Mutations in a minibinder against Sphingosinicella ribosomal-protein-alanine acetyltransferase

Target sequence: MRHYRPVMIDDVPALAALMSRAFDPQYGEGWNGSQLLGTLAMSGTRAEIAVADGVPVGFALTRLAADDCELLLIAVDPSRSGQGIGTELLKRSIDLAKHAQVRRMFLEVRTGNNAARGLYERYGFICVGQRKDYYVGENHLRFDAMTMSLTL

Starting binder sequence: MSEEFRERKEEIARLMLLMLTFLEDDTEDDRIIKREIEELYEILLDTQDDEVLDEIDDEVRELARRQGRGRRRRRR

Structure prediction before any mutation:
Amino acid sequence: MRHYRPVMIDDVPALAALMSRAFDPQYGEGWNGSQLLGTLAMSGTRAEIAVADGVPVGFALTRLAADDCELLLIAVDPSRSGQGIGTELLKRSIDLAKHAQVRRMFLEVRTGNNAARGLYERYGFICVGQRKDYYVGENHLRFDAMTMSLTL
Amino acid sequence: MSEEFRERKEEIARLMLLMLTFLEDDTEDDRIIKREIEELYEILLDTQDDEVLDEIDDEVRELARRQGRGRRRRRR
Repeated sequence: MRHYRPVMIDDVPALAALMSRAFDPQYGEGWNGSQLLGTLAMSGTRAEIAVADGVPVGFALTRLAADDCELLLIAVDPSRSGQGIGTELLKRSIDLAKHAQVRRMFLEVRTGNNAARGLYERYGFICVGQRKDYYVGENHLRFDAMTMSLTL
Repeated sequence: MSEEFRERKEEIARLMLLMLTFLEDDTEDDRIIKREIEELYEILLDTQDDEVLDEIDDEVRELARRQGRGRRRRRR
């Protein structure tokens, strides 16, 4: 049985481990524990964790700033892919933004991440820009990001 | 003494311990952050004052943001 709750500071080591499994390091998308702690310390950051059978299996980070909500990341354990966890985390992030009464959500996604782009498009996100060389991966390779936006 | 005060104190201590866990001691900035956390922890242990606790919380959170930015320097 899955449940969702706010991230607590004691979750951070498990979330750092999940990040290392969820993101291929070649693209430079993953965060370490210091980056997670630093982001959680920023005002307006909200975080939810998905737990299945007592085990963290995914999480999402958003940041509320002024009239916007940024979806900073969604991570799902690849051993649990295809079970709707990412979809549910996205829906909950959108609901959080609606309750905060911001006008807009936005995100960056690597242009080659077709699965994530498809998910975001299905929920009404549209492309509003591109960021050249946004991700710095292994061997000094760089990858473009697409900026997507959802009007609430 | 309020239970809320004790819970706030414990939460700040947990953040400090996690920050120390993820510090690598590779740079001068890491060593400065470590020293500042250790100094704030001494004050945290002794304080009974909400205003002191607020100040520690603010400083620790700024140190956490600094620690997270240190990793980003390697991306620039």

All structures and changes in binding described here were predicted by computation, and none was measured in the laboratory.

1. The first design carried L15K, with the starting binder as the reference. L15, in the binder's first helix, packed against target I9. With lysine there, the binder was predicted to hold the target far less avidly. No reliable bound arrangement emerged, and the mutation was dropped. A charged amine was probably a poor partner for the hydrocarbon side chain of I9, since burying it would cost hydration with no opposite charge in return.

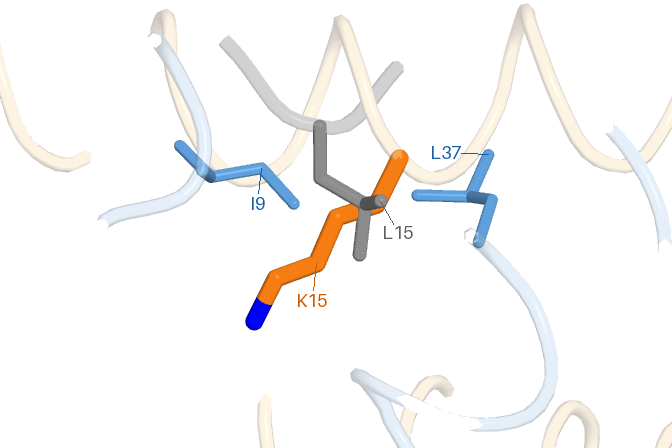
Binder mutation L15K beside target I9 and L37, with the old side chain in gray, the new one in orange and the target's residues in blue. Here and below, any dashes link polar atoms that lie close in one sampled model; the text follows the consensus of the predictions, so the two can differ.

2. M19Y changed a methionine one turn along the same helix, which rested on target L37. In the prediction, this design fell far short of the reference. The binder could not be placed with confidence. Methionine can bend to fit a neighboring surface, and the rigid, broader ring of tyrosine may have found no comparable fit.

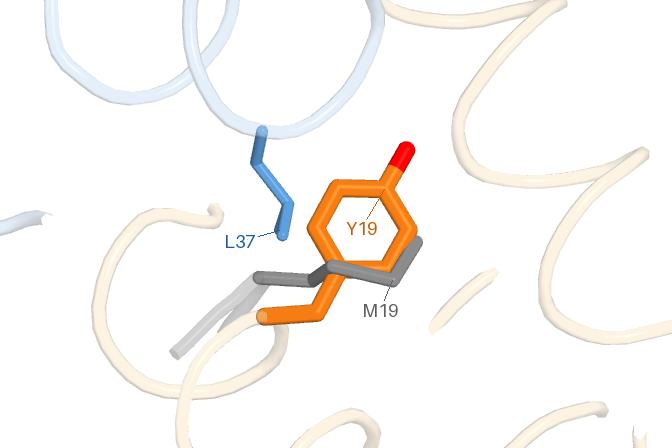
Binder mutation M19Y beside target L37.

3. F22W/Q67D altered the first and third helices together. Binder F22 lay across target V12, P13, A16, G33 and L37, while Q67 packed against target S34 and formed a hydrogen bond with it. The pair was expected to weaken binding greatly. No dependable complex was obtained. The larger indole may have overfilled the site of F22, or the shorter, charged aspartate may have failed to reach S34, but the two effects could not be separated.

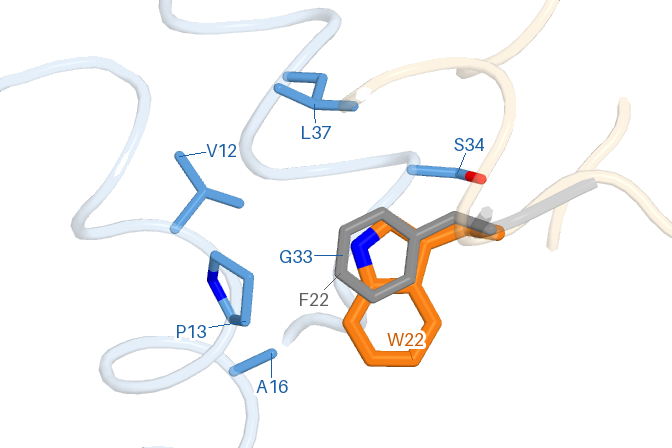
Binder mutation F22W, with the variant laid onto the earlier design's pose, near target V12, P13, A16, G33, S34 and L37.

4. L18I exchanged a leucine of the first helix for its isomer. The leucine sat against target I9, P13 and L37. Predicted binding after the mutation was about the same. Isoleucine kept those partners and also reached target V12, which suggested that this nonpolar patch accepted either branching pattern at the same volume. The added contact brought no clear benefit, and the reference kept L18.

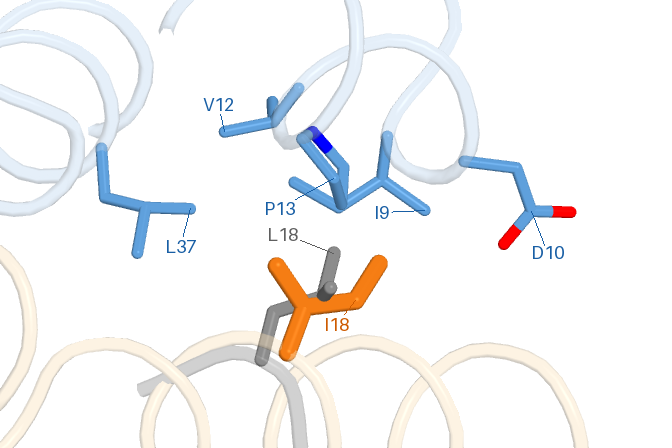
Binder mutation L18I among target I9, D10, V12, P13 and L37.

5. Q67I/R71E changed two residues of the third helix. Binder Q67 supplied the hydrogen bond to target S34, and R71 only grazed target N32 and S34. With both mutations, the modelled binder held the target much less avidly. Its position became uncertain. Isoleucine could not replace the hydrogen bond of the glutamine amide, which offered one explanation, although the charge reversal at position 71 might also have contributed.

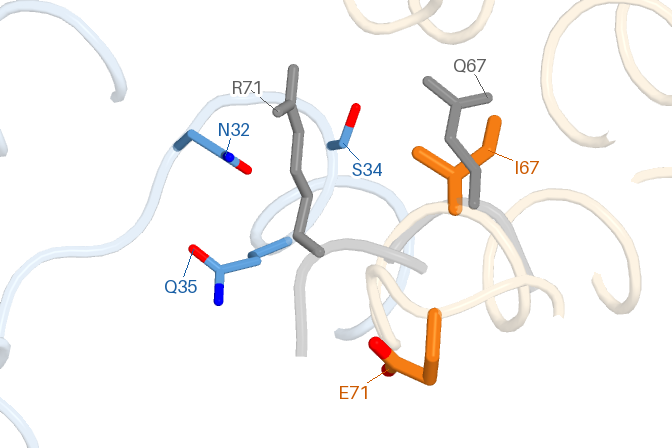
Binder mutations Q67I and R71E, with the variant laid onto the earlier design's pose, near target N32, S34 and Q35.

6. A64I enlarged an alanine of the third helix that made only glancing contact with target S34, L37, G38 and A41. The design ranked far below the reference in predicted binding. It gave no trustworthy complex. The light contacts of alanine had probably marked a close approach between helices, with little room to spare, so that a branched side chain would push them apart.

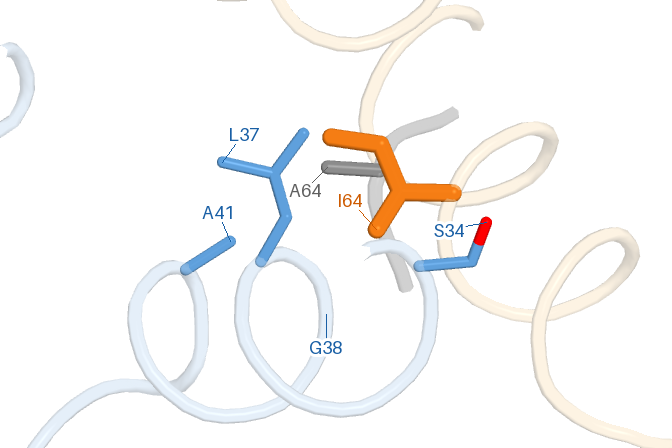
Binder mutation A64I facing target S34, L37, G38 and A41.

7. L18S put a small polar residue in place of the binder leucine that packed on target I9, P13 and L37. The mutation was expected to weaken binding sharply. The bound orientation was no longer well defined. Serine probably left the patch poorly covered and offered a hydroxyl to side chains unable to bond with it. Together with the tolerance for isoleucine, this pointed to a need for nonpolar bulk at position 18.

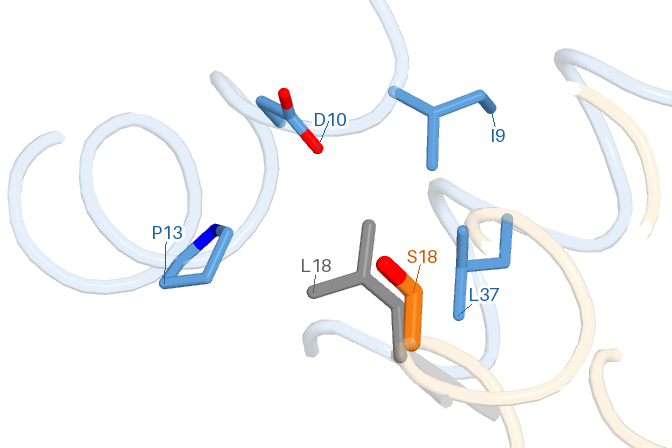
Binder mutation L18S near target I9, D10, P13 and L37.

8. L18I/A64T combined a change at the leucine facing target I9, P13 and L37 with one at the alanine skirting target S34, L37, G38 and A41. Computed binding after these mutations was much weaker. No convincing placement was found. Because L18I alone had been roughly neutral, threonine was the likelier cause. Like isoleucine, it branches at the beta carbon, close to the backbone, where position 64 seemed to lack space.

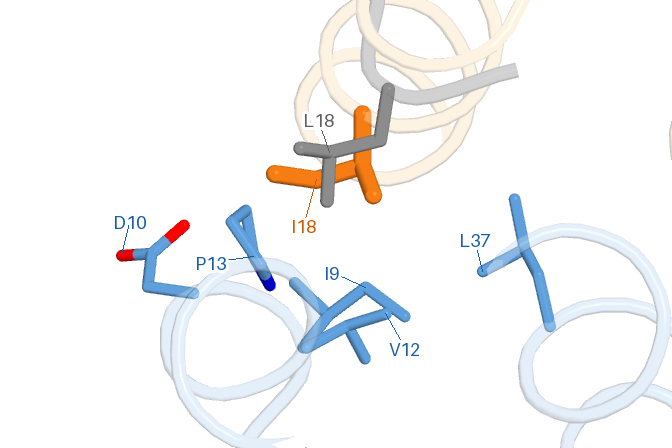
Binder mutation L18I, from the L18I/A64T design, near target I9, D10, V12, P13 and L37.

9. G68N added a side chain one turn beyond A64, where the binder's glycine lay in slight contact with target S34 and Q35. With asparagine, the binder was predicted to associate far less avidly. The complex could not be modelled reliably. Glycine lets helices approach closely, and the new side chain may have obstructed that approach despite its capacity for hydrogen bonding.

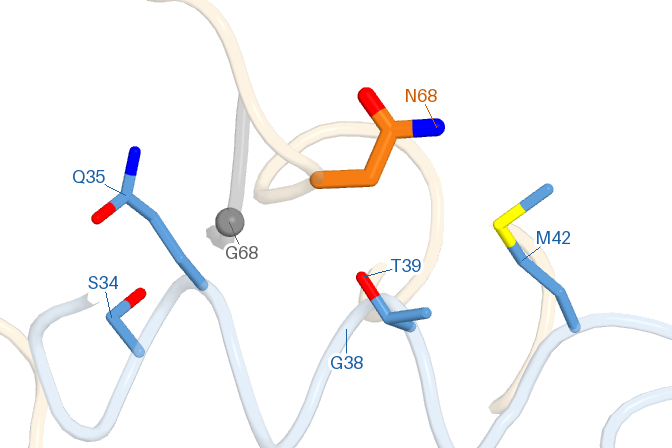
Binder mutation G68N near target S34, Q35, G38, T39 and M42.

10. L15M/R61K replaced the leucine against target I9 and an arginine of the third helix that packed on target A41. This design roughly matched the reference in predicted binding. Methionine retained I9 and extended to target L37, while lysine still lay against A41. Each mutation preserved the character of its position, nonpolar at 15 and long and basic at 61, which probably explained the tolerance. Neither was retained.

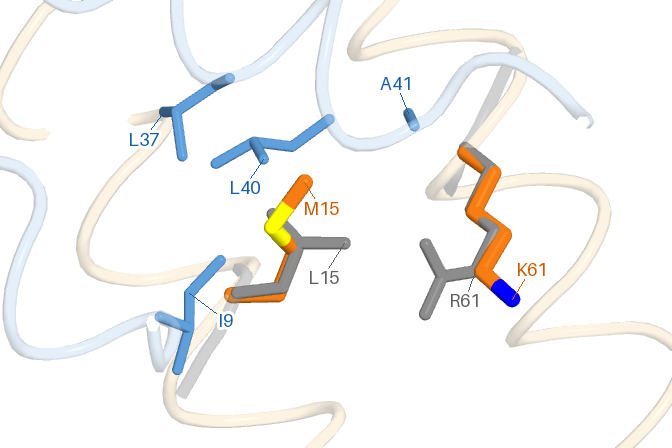
Binder mutations L15M and R61K near target I9, L37, L40 and A41.

11. L18W/A64H introduced rings at two binder positions. L18 had covered target I9, P13 and L37, and A64 had lightly brushed target S34, L37, G38 and A41. The combination was expected to weaken binding severely. It yielded no credible bound structure. Crowding by histidine would agree with the earlier enlargements of A64, so the result could not show whether tryptophan at position 18 was also harmful.

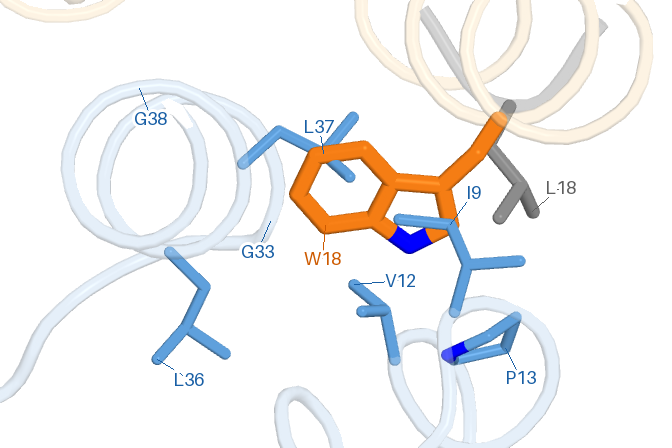
Binder mutation L18W, with the variant laid onto the earlier design's pose, near target I9, V12, P13, G33, L36, L37 and G38.

12. R65I replaced an arginine of the third helix that packed on target A41 and M42 and donated a hydrogen bond to the backbone of A41. Predicted binding after the mutation was stronger. Isoleucine lost the hydrogen bond but kept both packing partners. A compact hydrocarbon probably suited the alanine and methionine side chains better, without the cost of desolvating a charge and ordering a flexible chain. This design became the reference.

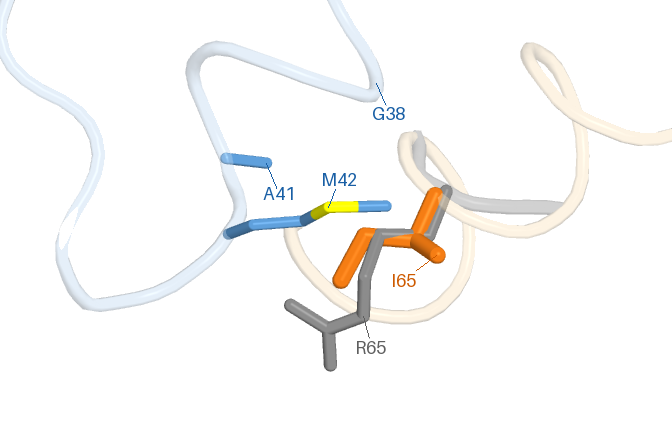
Binder mutation R65I beside target G38, A41 and M42.

13. L15W, made on the R65I background, enlarged the binder leucine that touched target I9. With tryptophan, the binder was predicted to hold the target more avidly. The indole spanned target I9, L37, L40 and A41, the binder shifted on the target, and a backbone hydrogen bond appeared between binder F22 and target S34. The broad ring probably covered nonpolar surface that leucine had left unused and methionine had only partly reached. L15W was carried into the reference.

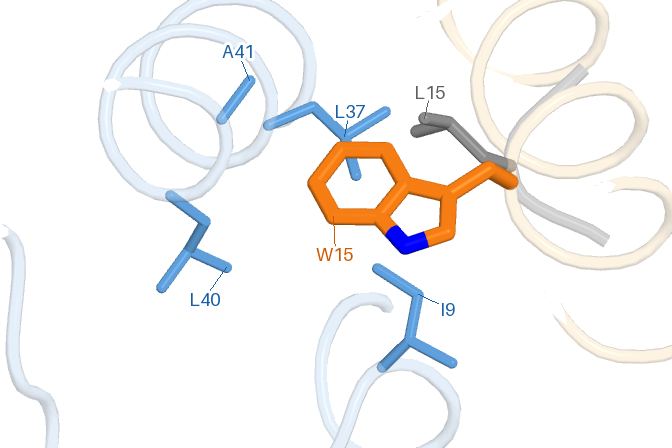
Binder mutation L15W beside target I9, L37, L40 and A41.

14. R61A/R74K changed two arginines of the third helix. In the reference, R61 packed on target A41 and R74 on target Y134. The design underperformed the reference in predicted binding. Lysine maintained the contact with Y134, whereas alanine scarcely reached A41. Loss of the long side chain at position 61 was the more plausible cause, consistent with the earlier tolerance for lysine there, though neither mutation was tested alone. Both were set aside.

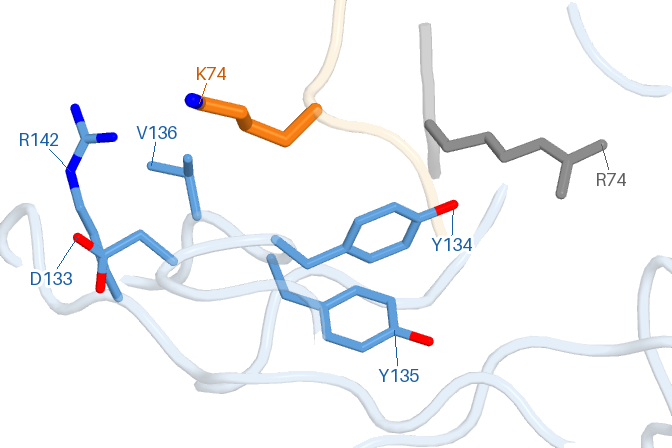
Binder mutation R74K, with the old binder laid onto the new pose, near target D133, Y134, Y135, V136 and R142.

15. R71A/R72F replaced neighboring arginines late in the third helix. Binder R71 had no persistent partner on the target, and R72 was only marginally in touch with target Y134. The pair was expected to improve binding. A71 packed on target Q35, and F72 on both W31 and Q35. The binder shifted again, and its M19 and F22 lost their packing on target L37. An aromatic ring against W31 may have outweighed those losses, but the gain could be assigned only to the pair. Both mutations entered the reference.

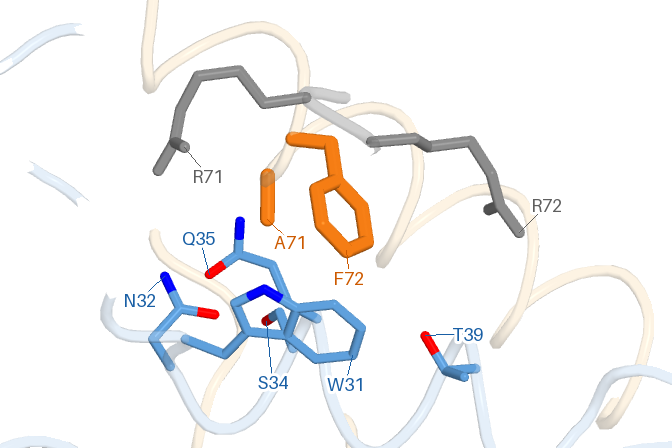
Binder mutations R71A and R72F, with the old binder laid onto the new pose, near target W31, N32, S34, Q35 and T39.

16. L18V/F72L reduced the size of two nonpolar binder residues. L18 lay on target I9, P13 and L37, and F72 on target W31 and Q35. Computed binding after the mutations was weaker. Valine kept the partners of leucine and added V12, but L72 touched only Q35, and binder A71 lost its hold on that residue. New packing of binder R14 on target D10 and of M19 on L37 evidently did not compensate. The missing contact with W31 was a likely cause, although the smaller valine could have shared responsibility. The reference was unchanged.

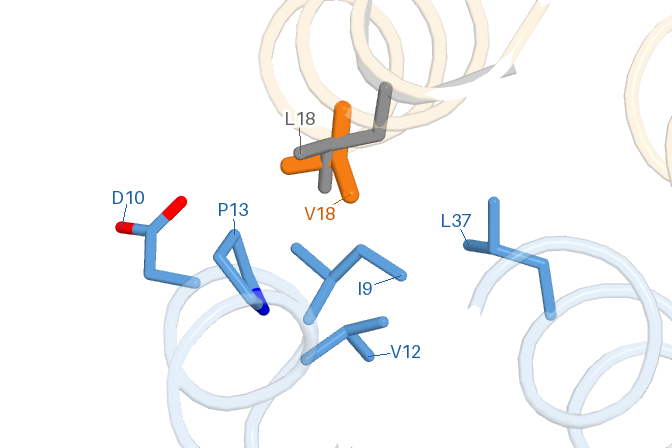
Binder mutation L18V among target I9, D10, V12, P13 and L37.

17. R74K/R76Q altered the binder's C-terminal end. R74 by then had no lasting contact with the target, and R76, in the terminal loop, just skimmed target R142. With these mutations, the binder was predicted to engage the target more avidly. K74 likewise lacked a stable partner, Q76 lightly touched target V136, and binder R61 gained a hydrogen bond to the backbone of target A41. Removing a positive charge near R142 may have eased repulsion, but the local contacts did not clearly explain the gain. Both mutations were kept.

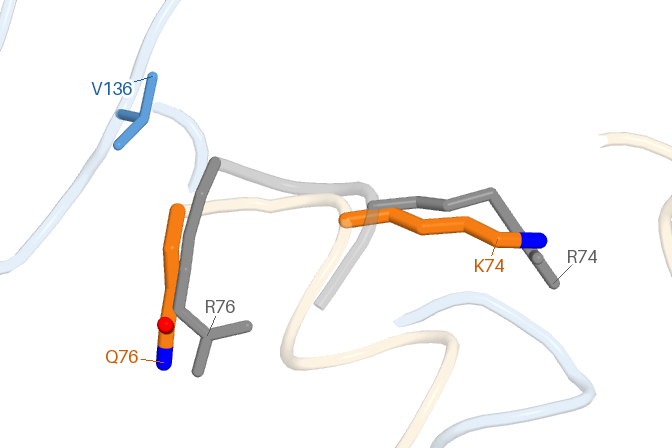
Binder mutations R74K and R76Q, with target V136 drawn.

The best design overall carried L15W/R65I/R71A/R72F/R74K/R76Q. Its interface was modelled with confidence, and its predicted binding was far stronger than that of the starting binder.

Final binder sequence: MSEEFRERKEEIARWMLLMLTFLEDDTEDDRIIKREIEELYEILLDTQDDEVLDEIDDEVRELAIRQGRGAFRKRQ

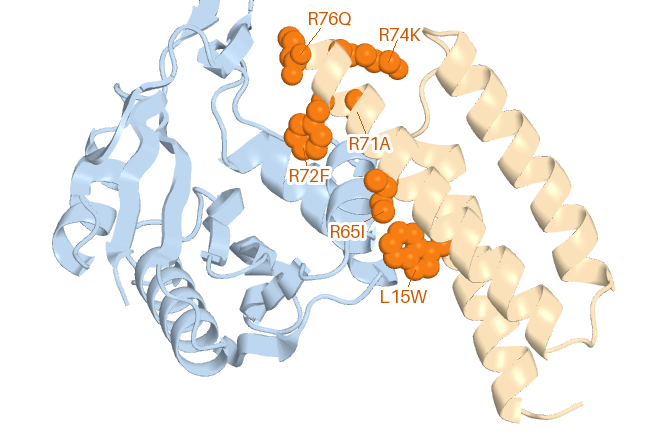
The whole final complex, with the target in pale blue, the binder in pale orange and the side chains that differ from the start as orange spheres.

The predictions favored broad nonpolar coverage of this target by the binder's first helix. Position 15 did best with tryptophan, across target I9, L37, L40 and A41. Position 18 suited leucine or isoleucine against I9, P13 and L37, while F22 covered P13, A16 and G33. On the third helix, the favored residues were isoleucine at 65, against target A41 and M42, and alanine with phenylalanine at 71 and 72, against Q35 and W31. A long side chain at 61 appeared useful for reaching A41.

Polar contacts accompanied this packing in the final model. Binder R14 formed a salt bridge with target D10, Q67 a hydrogen bond with S34, and R75 hydrogen bonds with Q35 and the backbone of G28 and G30. R14 and R75 were never varied, and Q67 only alongside other mutations, so their individual worth remained uncertain.

The predictions disfavored lysine at binder position 15, serine at 18, tyrosine at 19, and added bulk at A64 or G68, where the third helix seemed to pass close to the target. They favored large side chains where nonpolar target surface lay within reach, and the smallest where the helices met.